# Designing a minibinder against a BspA family leucine-rich repeat protein

## The target

The target is a BspA family leucine-rich repeat surface protein from an uncultured *Brachyspira* species, and the sequence used may be only one domain of it. Leucine-rich repeats are short motifs that stack into an elongated fold, often used for protein recognition.

Target sequence: WDTSNVKNMIDMFEGAESFNQDISNWNVSNVTNMEKMFVGAKSFNQPLDKWDTSKVENMRWMFERAESFNQDLNSWNTNNLQYTSCMFRYSPMQDNLPSWYRKD

Every structure and every effect on binding described here was computed, taken from how a structure prediction model scored the interface; nothing was measured.

## The site and the starting design

The site is made of loops, running from W1 at the start of the target to W26. It mixes exposed hydrophobic side chains (W1, V6, M12, F13, F19, I23, W26) with acidic ones (D11, E14, E17, D22) and polar ones such as N5, S18 and Q21.

The binder is an 80-residue helical minibinder.

Starting sequence: QPSPAQQLMAIFMSSKRLFRSLVKKYGLSKEESKKLKQEIAKGMKEGFEKVIKENVKGDSKLKKELQKGIKIYLQAFLSL

Predicted structure:
Amino acid sequence: WDTSNVKNMIDMFEGAESFNQDISNWNVSNVTNMEKMFVGAKSFNQPLDKWDTSKVENMRWMFERAESFNQDLNSWNTNNLQYTSCMFRYSPMQDNLPSWYRKD
Amino acid sequence: QPSPAQQLMAIFMSSKRLFRSLVKKYGLSKEESKKLKQEIAKGMKEGFEKVIKENVKGDSKLKKELQKGIKIYLQAFLSL
């Protein structure tokens, strides 16, 4: 998907408790803000490793309470990433933290 | 102007915002929210069909790609 008209994906799938569609091939290369994108998406567990995150600045709460989400995110380009507060709170990712993640 | 894919995403995000706003504003019960969700989903489906009708002129590959996105957005919305 071309997202150039949408500058952010803030809370896009927030609260979508049974959502688990394969979105691994989405083009997110122009997105700058993914704050809360999957908050409370309790069933979501799809691979996101191929997402181009190089322009993303904000991932605050992105997977908070994403209770099924456990994926390898080490490949993400986080050079522009500024905000990660509570990104994995209450998710299985707490036991699978990416190498670029810093607890703040 | 927005691409057909961008138009579909805008329809979904505005419908989600509307749903959440009305549930909060009127303190809707679980059953009232379910009915509202189905009503808004009906409007979303009509909006998606209009985007396809107005923007896909016999390009069956583009139509199939947009229908995949529509399926994703409808499932996400009904999962709220």

Two of its helices met the target in the model. On helix 1, A5, L8, M9 and F12 covered target W1, V6 and M12, while K16 and R20 reached the acidic loop at E14. On helix 3, L66 lay against W1, Y73 against M12 and W26, I72 and A76 against F13, F19 and I23, and S79 sat beside A16 to F19. Each design below is compared with the parent, the best design at that point.

## The M12 patch, the S18 edge and the acidic loop

The first design carried Y73W, in the middle of helix 3. It ranked level with the parent in silico. Y73 had packed against target M12 and W26; W73 covered those two and also W1 and F13. Contacts from binder Q6, M9 and L66 to the target's first residues thinned out, which may be why the larger aromatic surface brought no net gain. The parent was unchanged.

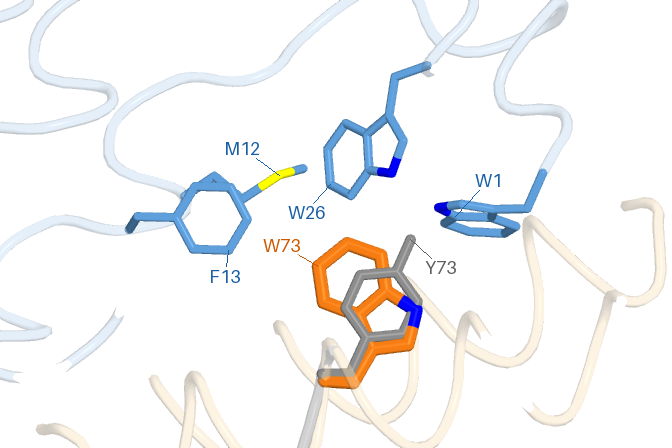
Y73W with the old side chain in gray, the new one in orange and target residues W1, M12, F13 and W26 in blue. Each close-up shows one of several predicted models, with close polar atoms joined by dashes; the text counts only contacts that most of the models share.

The next change was S79L, near the end of helix 3. It was predicted to be severely damaging. S79 had been a small, polar residue in a crowded spot, touching target A16, S18 and F19, hydrogen bonding to S18 and sharing a backbone-to-backbone hydrogen bond with E17. With L79 the model no longer placed the binder reliably. Leucine is bulkier and cannot hydrogen bond through its side chain, a likely reason for the loss. The parent stayed.

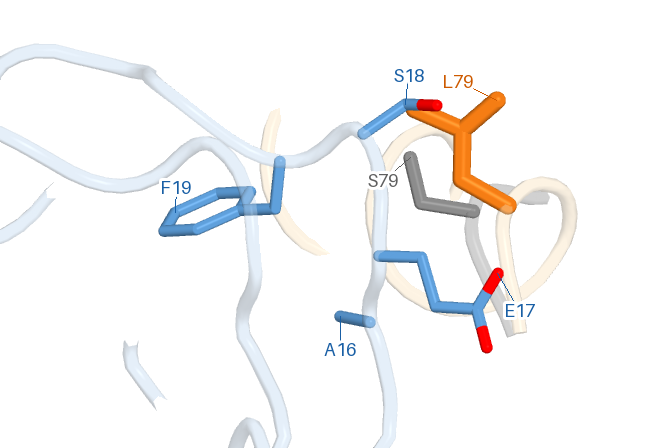
S79L beside target residues A16, E17, S18 and F19.

M9F changed a helix 1 residue facing target T3, V6 and M12. The design was predicted to be tolerated, with no real change in rank. F9 still packed against V6 and M12 and gave up only T3. One large hydrophobic side chain had replaced another, which probably explains the even result. The parent was kept.

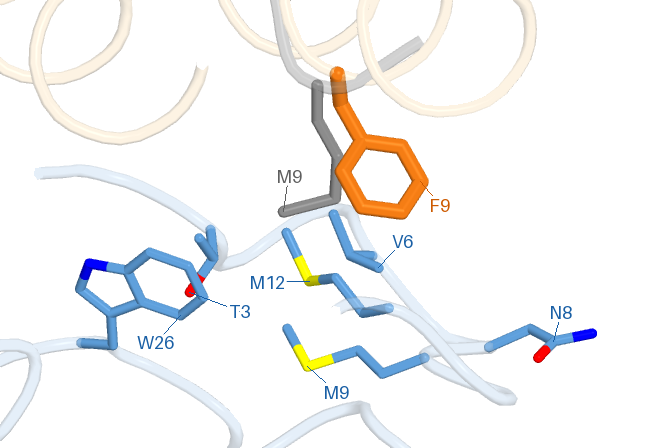
M9F with target residues T3, V6, N8, M9, M12 and W26.

K16P came next, further along helix 1 at the acidic loop. It ranked far below the parent. K16 had made a salt bridge with target E14, a hydrogen bond to the backbone of D11 and contacts with M12. None of this could be read for P16, because the predicted complex was no longer reliable. Proline fits poorly inside a helix, so damage to helix 1 itself is a plausible cause, beyond the lost charge. The parent did not change.

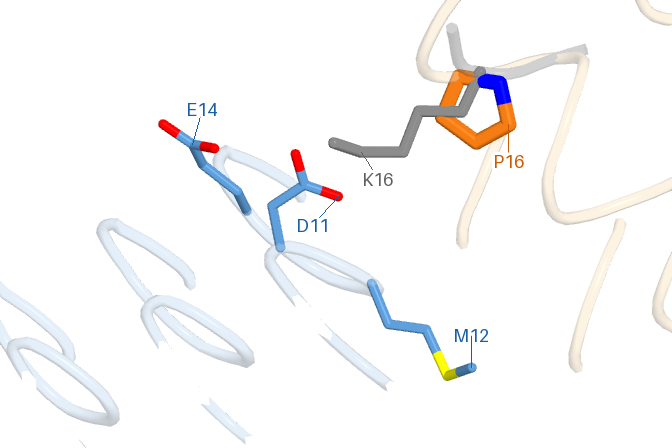
K16P with target residues D11, M12 and E14.

## Q21 and the W1 end

Q75D altered a helix 3 residue lying against target Q21. It outperformed the parent in silico, and D75 was carried forward. Both Q75 and D75 packed on Q21, so the contacts do not explain the predicted gain. The new side chain was shorter and negatively charged, but which of these properties mattered cannot be told from this design.

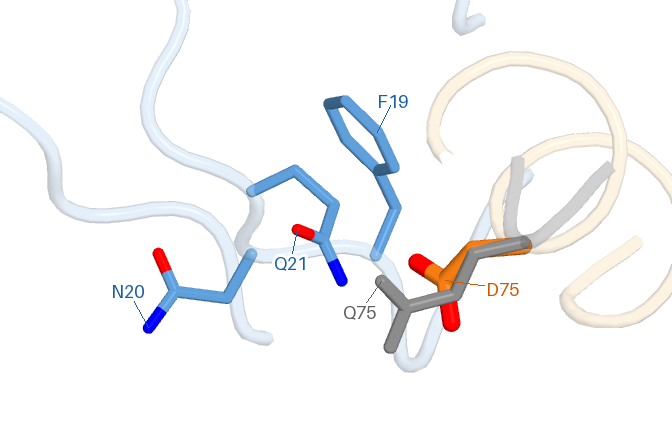
Q75D with target residues F19, N20 and Q21.

On the new parent, K71N was tried on helix 3. It made no appreciable difference to the predicted ranking. Neither K71 nor N71 had a steady contact with the target, which fits a neutral result. The neighboring Y73 lost its contact with target W26, evidently at little predicted cost. The parent stayed as it was.

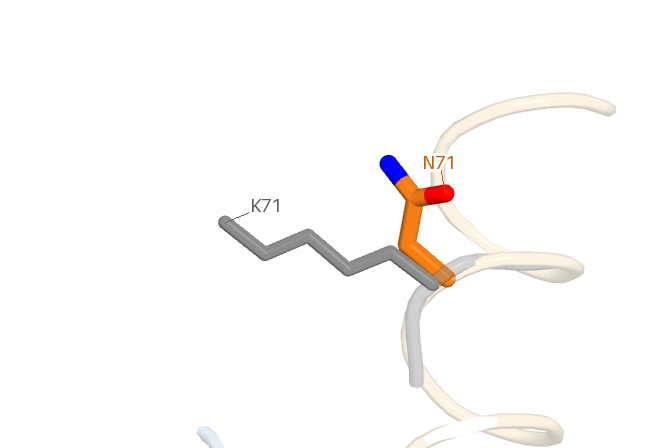
K71N, at a position with no target residue close enough to be drawn.

The following design paired K16L + L66I, one change on each target-facing helix. Together they were predicted to be tolerated, ranking about even with the parent. In this parent K16 had salt bridges with both D11 and E14 of the target; L16 gave those up and packed on M12 instead. I66 made only slight contact with W1, where L66 had packed. New contacts from binder S3, A5 and Q6 to target D2 may have offset part of what was lost. The pair was not carried forward.

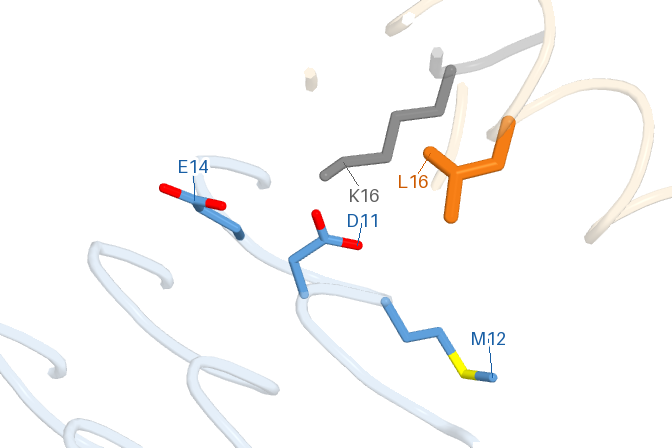
K16L with target residues D11, M12 and E14.

D75G returned to the position facing target Q21. It ranked lower than the parent, a plain predicted loss. G75 barely reached Q21, and nearby contacts went too: I72 with Q21, and Y73 with M12 and W26. Glycine has no side chain to fill the space and tends to loosen a helix, either of which could account for the drop. D75 was retained.

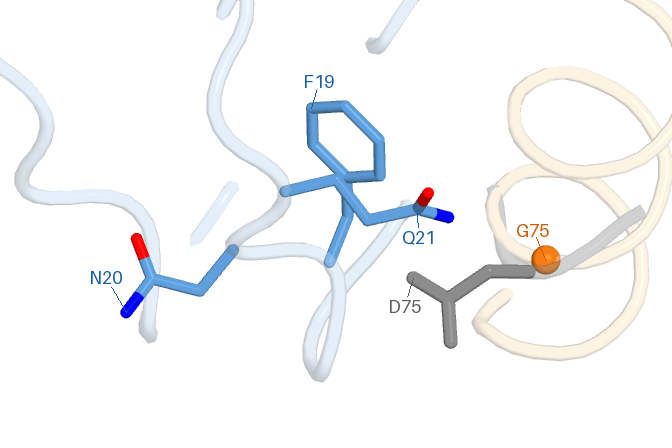
D75G with target residues F19, N20 and Q21.

## The E14 loop and the F13 and F19 pocket

R20M removed a positive charge from helix 1, next to the acidic loop. The design ranked on a par with the parent. R20 had held target E14 through a salt bridge and a hydrogen bond to its backbone, whereas M20 scarcely met it. K16 also let go of E14 and packed on M12, while binder R17 picked up a salt bridge with D11. That new charge pairing may have compensated for the old ones. The parent remained in place.

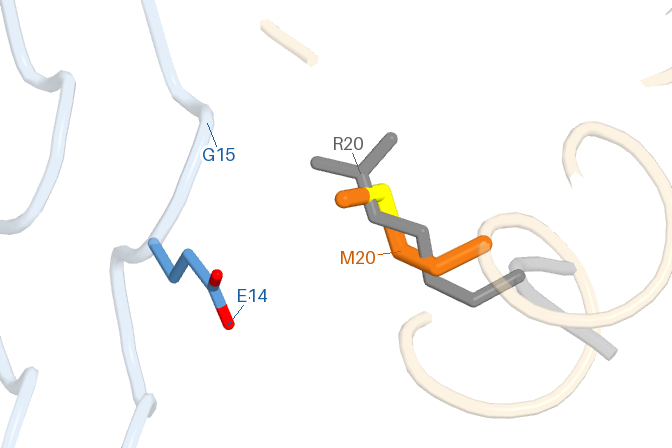
R20M with target residues E14 and G15.

L66Y + A76R placed two larger side chains on helix 3. The pair was predicted to be highly damaging. L66 had packed on target W1, and A76 had sat in the hydrophobic pocket between F13 and F19. The model gave no dependable placement for either new residue. A long, charged arginine seems ill suited to the small space A76 had filled, though the two changes were not tested apart. The parent was kept.

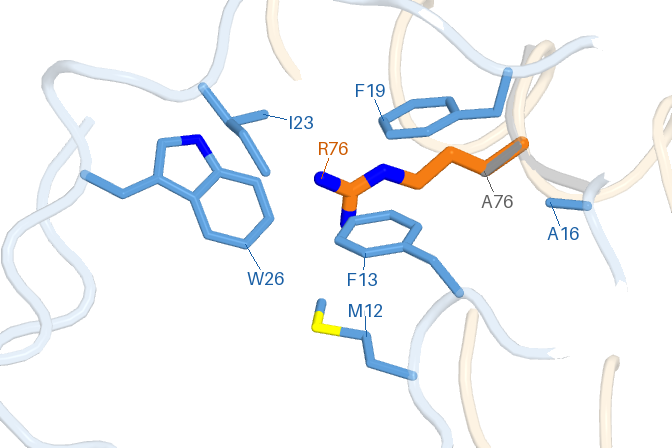
A76R laid onto the earlier design's pose, with target residues M12, F13, A16, F19, I23 and W26.

E65A + L80V trimmed helix 3 and the binder's last residue. The pair ranked far lower than the parent. Yet the direct contacts hardly moved: residue 65 grazed target W1 before and after, and V80 still packed on A16 as L80 had. K16 swapped E14 for M12, but a similar swap had accompanied the neutral R20M. The contacts therefore leave the large predicted loss unexplained, and neither change can be singled out. The parent stood.

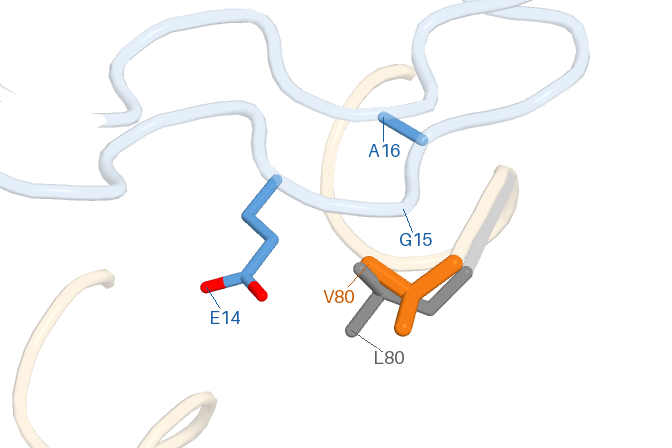
L80V with target residues E14, G15 and A16.

D75N + L80A changed the Q21 position and the last residue together. This, too, was a large predicted loss. N75 kept its packing on target Q21, while A80 only brushed G15 and A16, where L80 had packed. S79 lost its hydrogen bond to the backbone of F19, and K16 again left E14. The smaller alanine probably covered A16 less well, but removing the charge at 75 may have contributed as much. The parent was unchanged.

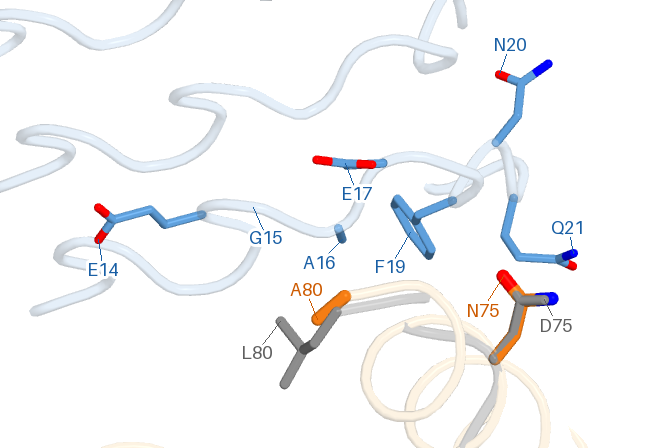
D75N + L80A with target residues E14, G15, A16, E17, F19, N20 and Q21.

## From the S18 edge back to W1

S79N kept a polar side chain at the S18 edge while making it larger. It was predicted to be strongly damaging. N79 retained the backbone pairing with target E17 and the hydrogen bond to S18. It lost its packing on A16 and F19, along with the hydrogen bond to the backbone of F19. Polarity alone was evidently not enough; the extra size is the likelier problem, as it may also have been with leucine here. S79 was kept.

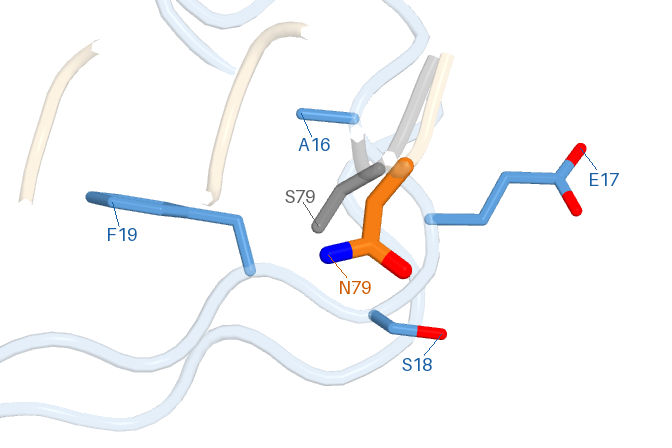
S79N with target residues A16, E17, S18 and F19.

A5E + L66R put opposite charges on helices 1 and 3 near target W1. Taken together, they left the predicted ranking essentially where it was. E5 packed on W1 and D2, R66 still packed on W1, and Q6 gained a hydrogen bond to the backbone of N5. Both new side chains are long enough to cover the tryptophan with their carbon chains, which may be why the charges were tolerated. The parent was not replaced.

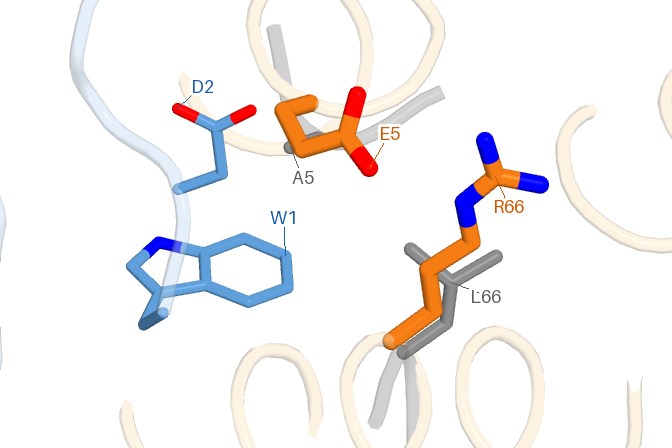
A5E + L66R with target residues W1 and D2.

D75F put an aromatic ring against target Q21. It underperformed the parent in silico, by a plain margin. F75 touched more of the target than D75 had, adding F19 to Q21, while S79 lost its hydrogen bond to the backbone of F19. More contact did not mean a better prediction here; a large hydrophobic ring may simply suit the polar surroundings of Q21 poorly. D75 stayed.

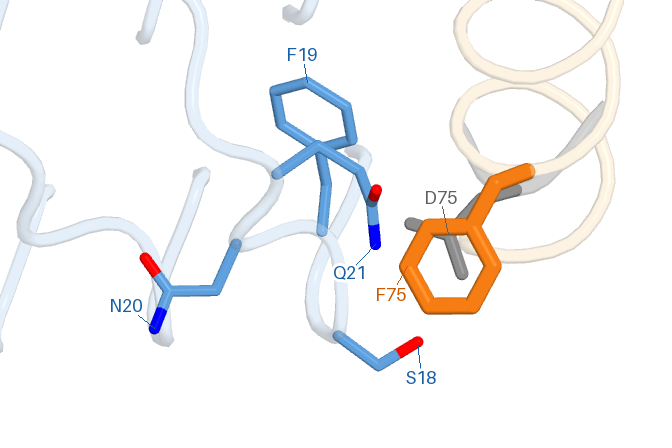
D75F with target residues S18, F19, N20 and Q21.

G69L + Y73F changed two helix 3 positions facing the tryptophans. The pair was predicted to be advantageous, and both changes were carried into the next parent. G69 had only skimmed target W1; L69 packed on W1 and W26. Y73 had packed on M12 and W26 and hydrogen bonded to W1, whereas F73 touched M12 and W26 only lightly. The added hydrophobic contact came from L69, which makes it the likelier source of the gain, but neither change was tested alone.

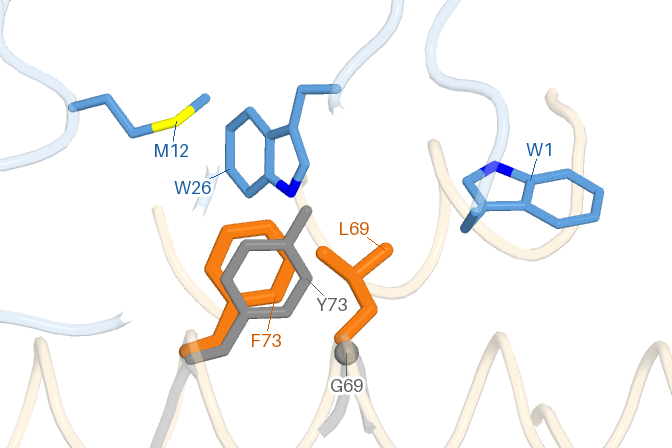
G69L + Y73F with target residues W1, M12 and W26.

## M12 again, and the binder's outer positions

F12Y added a hydroxyl group to a helix 1 ring lying on target M12. The design ranked about level with its parent. Y12 kept the packing and gained a hydrogen bond to the backbone of M12. That bond may have been offset by the cost of taking the hydroxyl out of water. F12 remained in the parent.

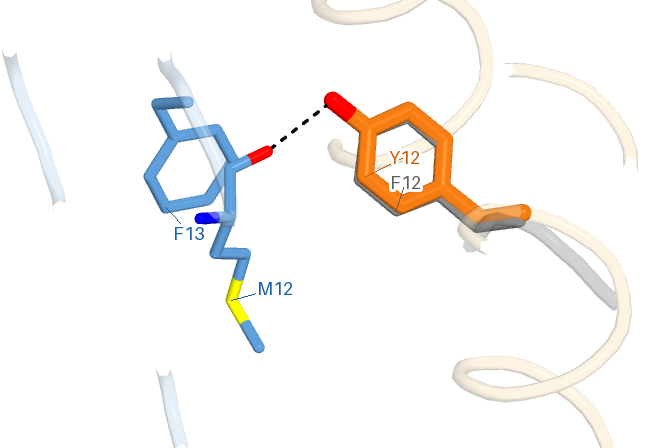
F12Y with target residues M12 and F13.

F12Y + S60K repeated that change and added a lysine on helix 3. The predicted ranking again showed no meaningful shift. Y12 made the same contacts as before, and residue 60 had no steady contact with the target as either serine or lysine. A positive charge there was therefore tolerated alongside Y12, as expected for a position away from the interface. Neither change was adopted.

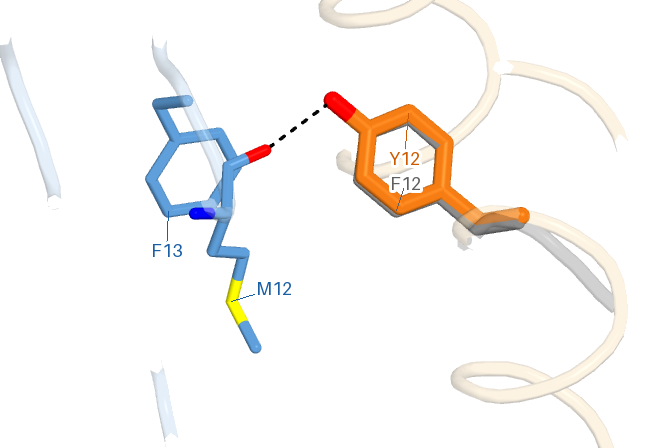
F12Y, from the design that also carried S60K, with target residues M12 and F13.

G47A changed helix 2, which lies away from the target. It was predicted to be neutral. Neither G47 nor A47 had a steady contact with the target. Alanine usually favors a helix more than glycine does, but any such benefit did not show in the ranking. The parent was left as it stood.

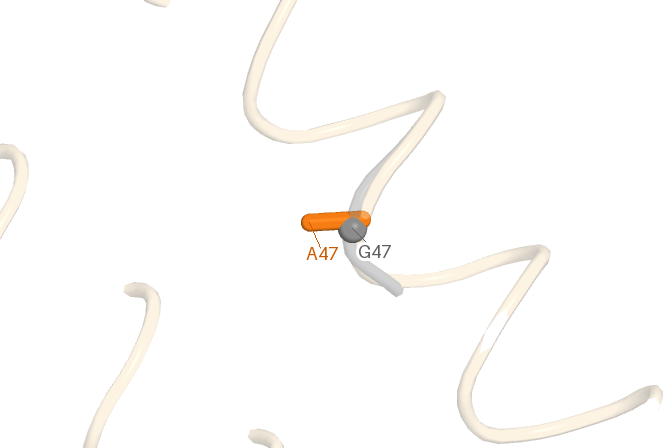
G47A, at a position with no target residue close enough to be drawn.

## The best design

The best design overall carried Q75D + G69L + Y73F and was predicted to rank far above the starting design.

Final sequence: QPSPAQQLMAIFMSSKRLFRSLVKKYGLSKEESKKLKQEIAKGMKEGFEKVIKENVKGDSKLKKELQKLIKIFLDAFLSL

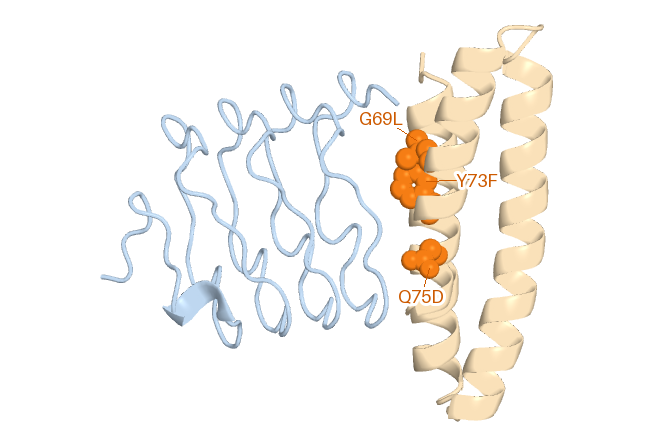
The whole final complex, with the target in pale blue, the binder in pale orange and the side chains that differ from the start as orange spheres.

In its confidently modelled interface, A5 and L69 covered target W1, with L69 also reaching W26. M9, F12 and M13 packed on M12. K16 and R20 paired with E14, I72 and A76 filled the pocket around F13, F19 and I23, D75 lay on Q21, and S79 and L80 closed the edge from A16 to F19.

## What this target wants from a binder

The predictions favor a hydrophobic helix 1 face on target V6 and M12. Position 9 accepted methionine or phenylalanine, and position 12 accepted phenylalanine or tyrosine, so size and greasiness seem to matter more there than the exact side chain.

Around W1 and W26, they favor leucine at position 69, with the reservation that it was only seen together with Y73F. Position 73 accepted tryptophan in place of tyrosine. Positions 5 and 66 look permissive, since glutamate and arginine were tolerated there as a pair.

The S18 edge is the strictest part. Serine at 79 is small and hydrogen bonds; leucine and asparagine were both predicted to be far worse, so larger side chains are best avoided. Leucine is the safer choice at position 80, although valine and alanine were only tried alongside other changes. Alanine at 76 suits the F13 and F19 pocket, and the arginine tried there, together with L66Y, fared badly.

Facing Q21, aspartate at 75 was favored over glutamine, glycine and phenylalanine. Asparagine did badly too, but only in company with L80A.

At the acidic loop, positive charges at 16 and 20 match E14 and D11, yet the predictions did not depend on either one alone: R20M was tolerated, as was K16L paired with L66I. Proline at 16 is the change to avoid. Counting contacts is not a reliable guide either: D75F gained contact and ranked lower, while Q75D ranked higher with its listed contact unchanged.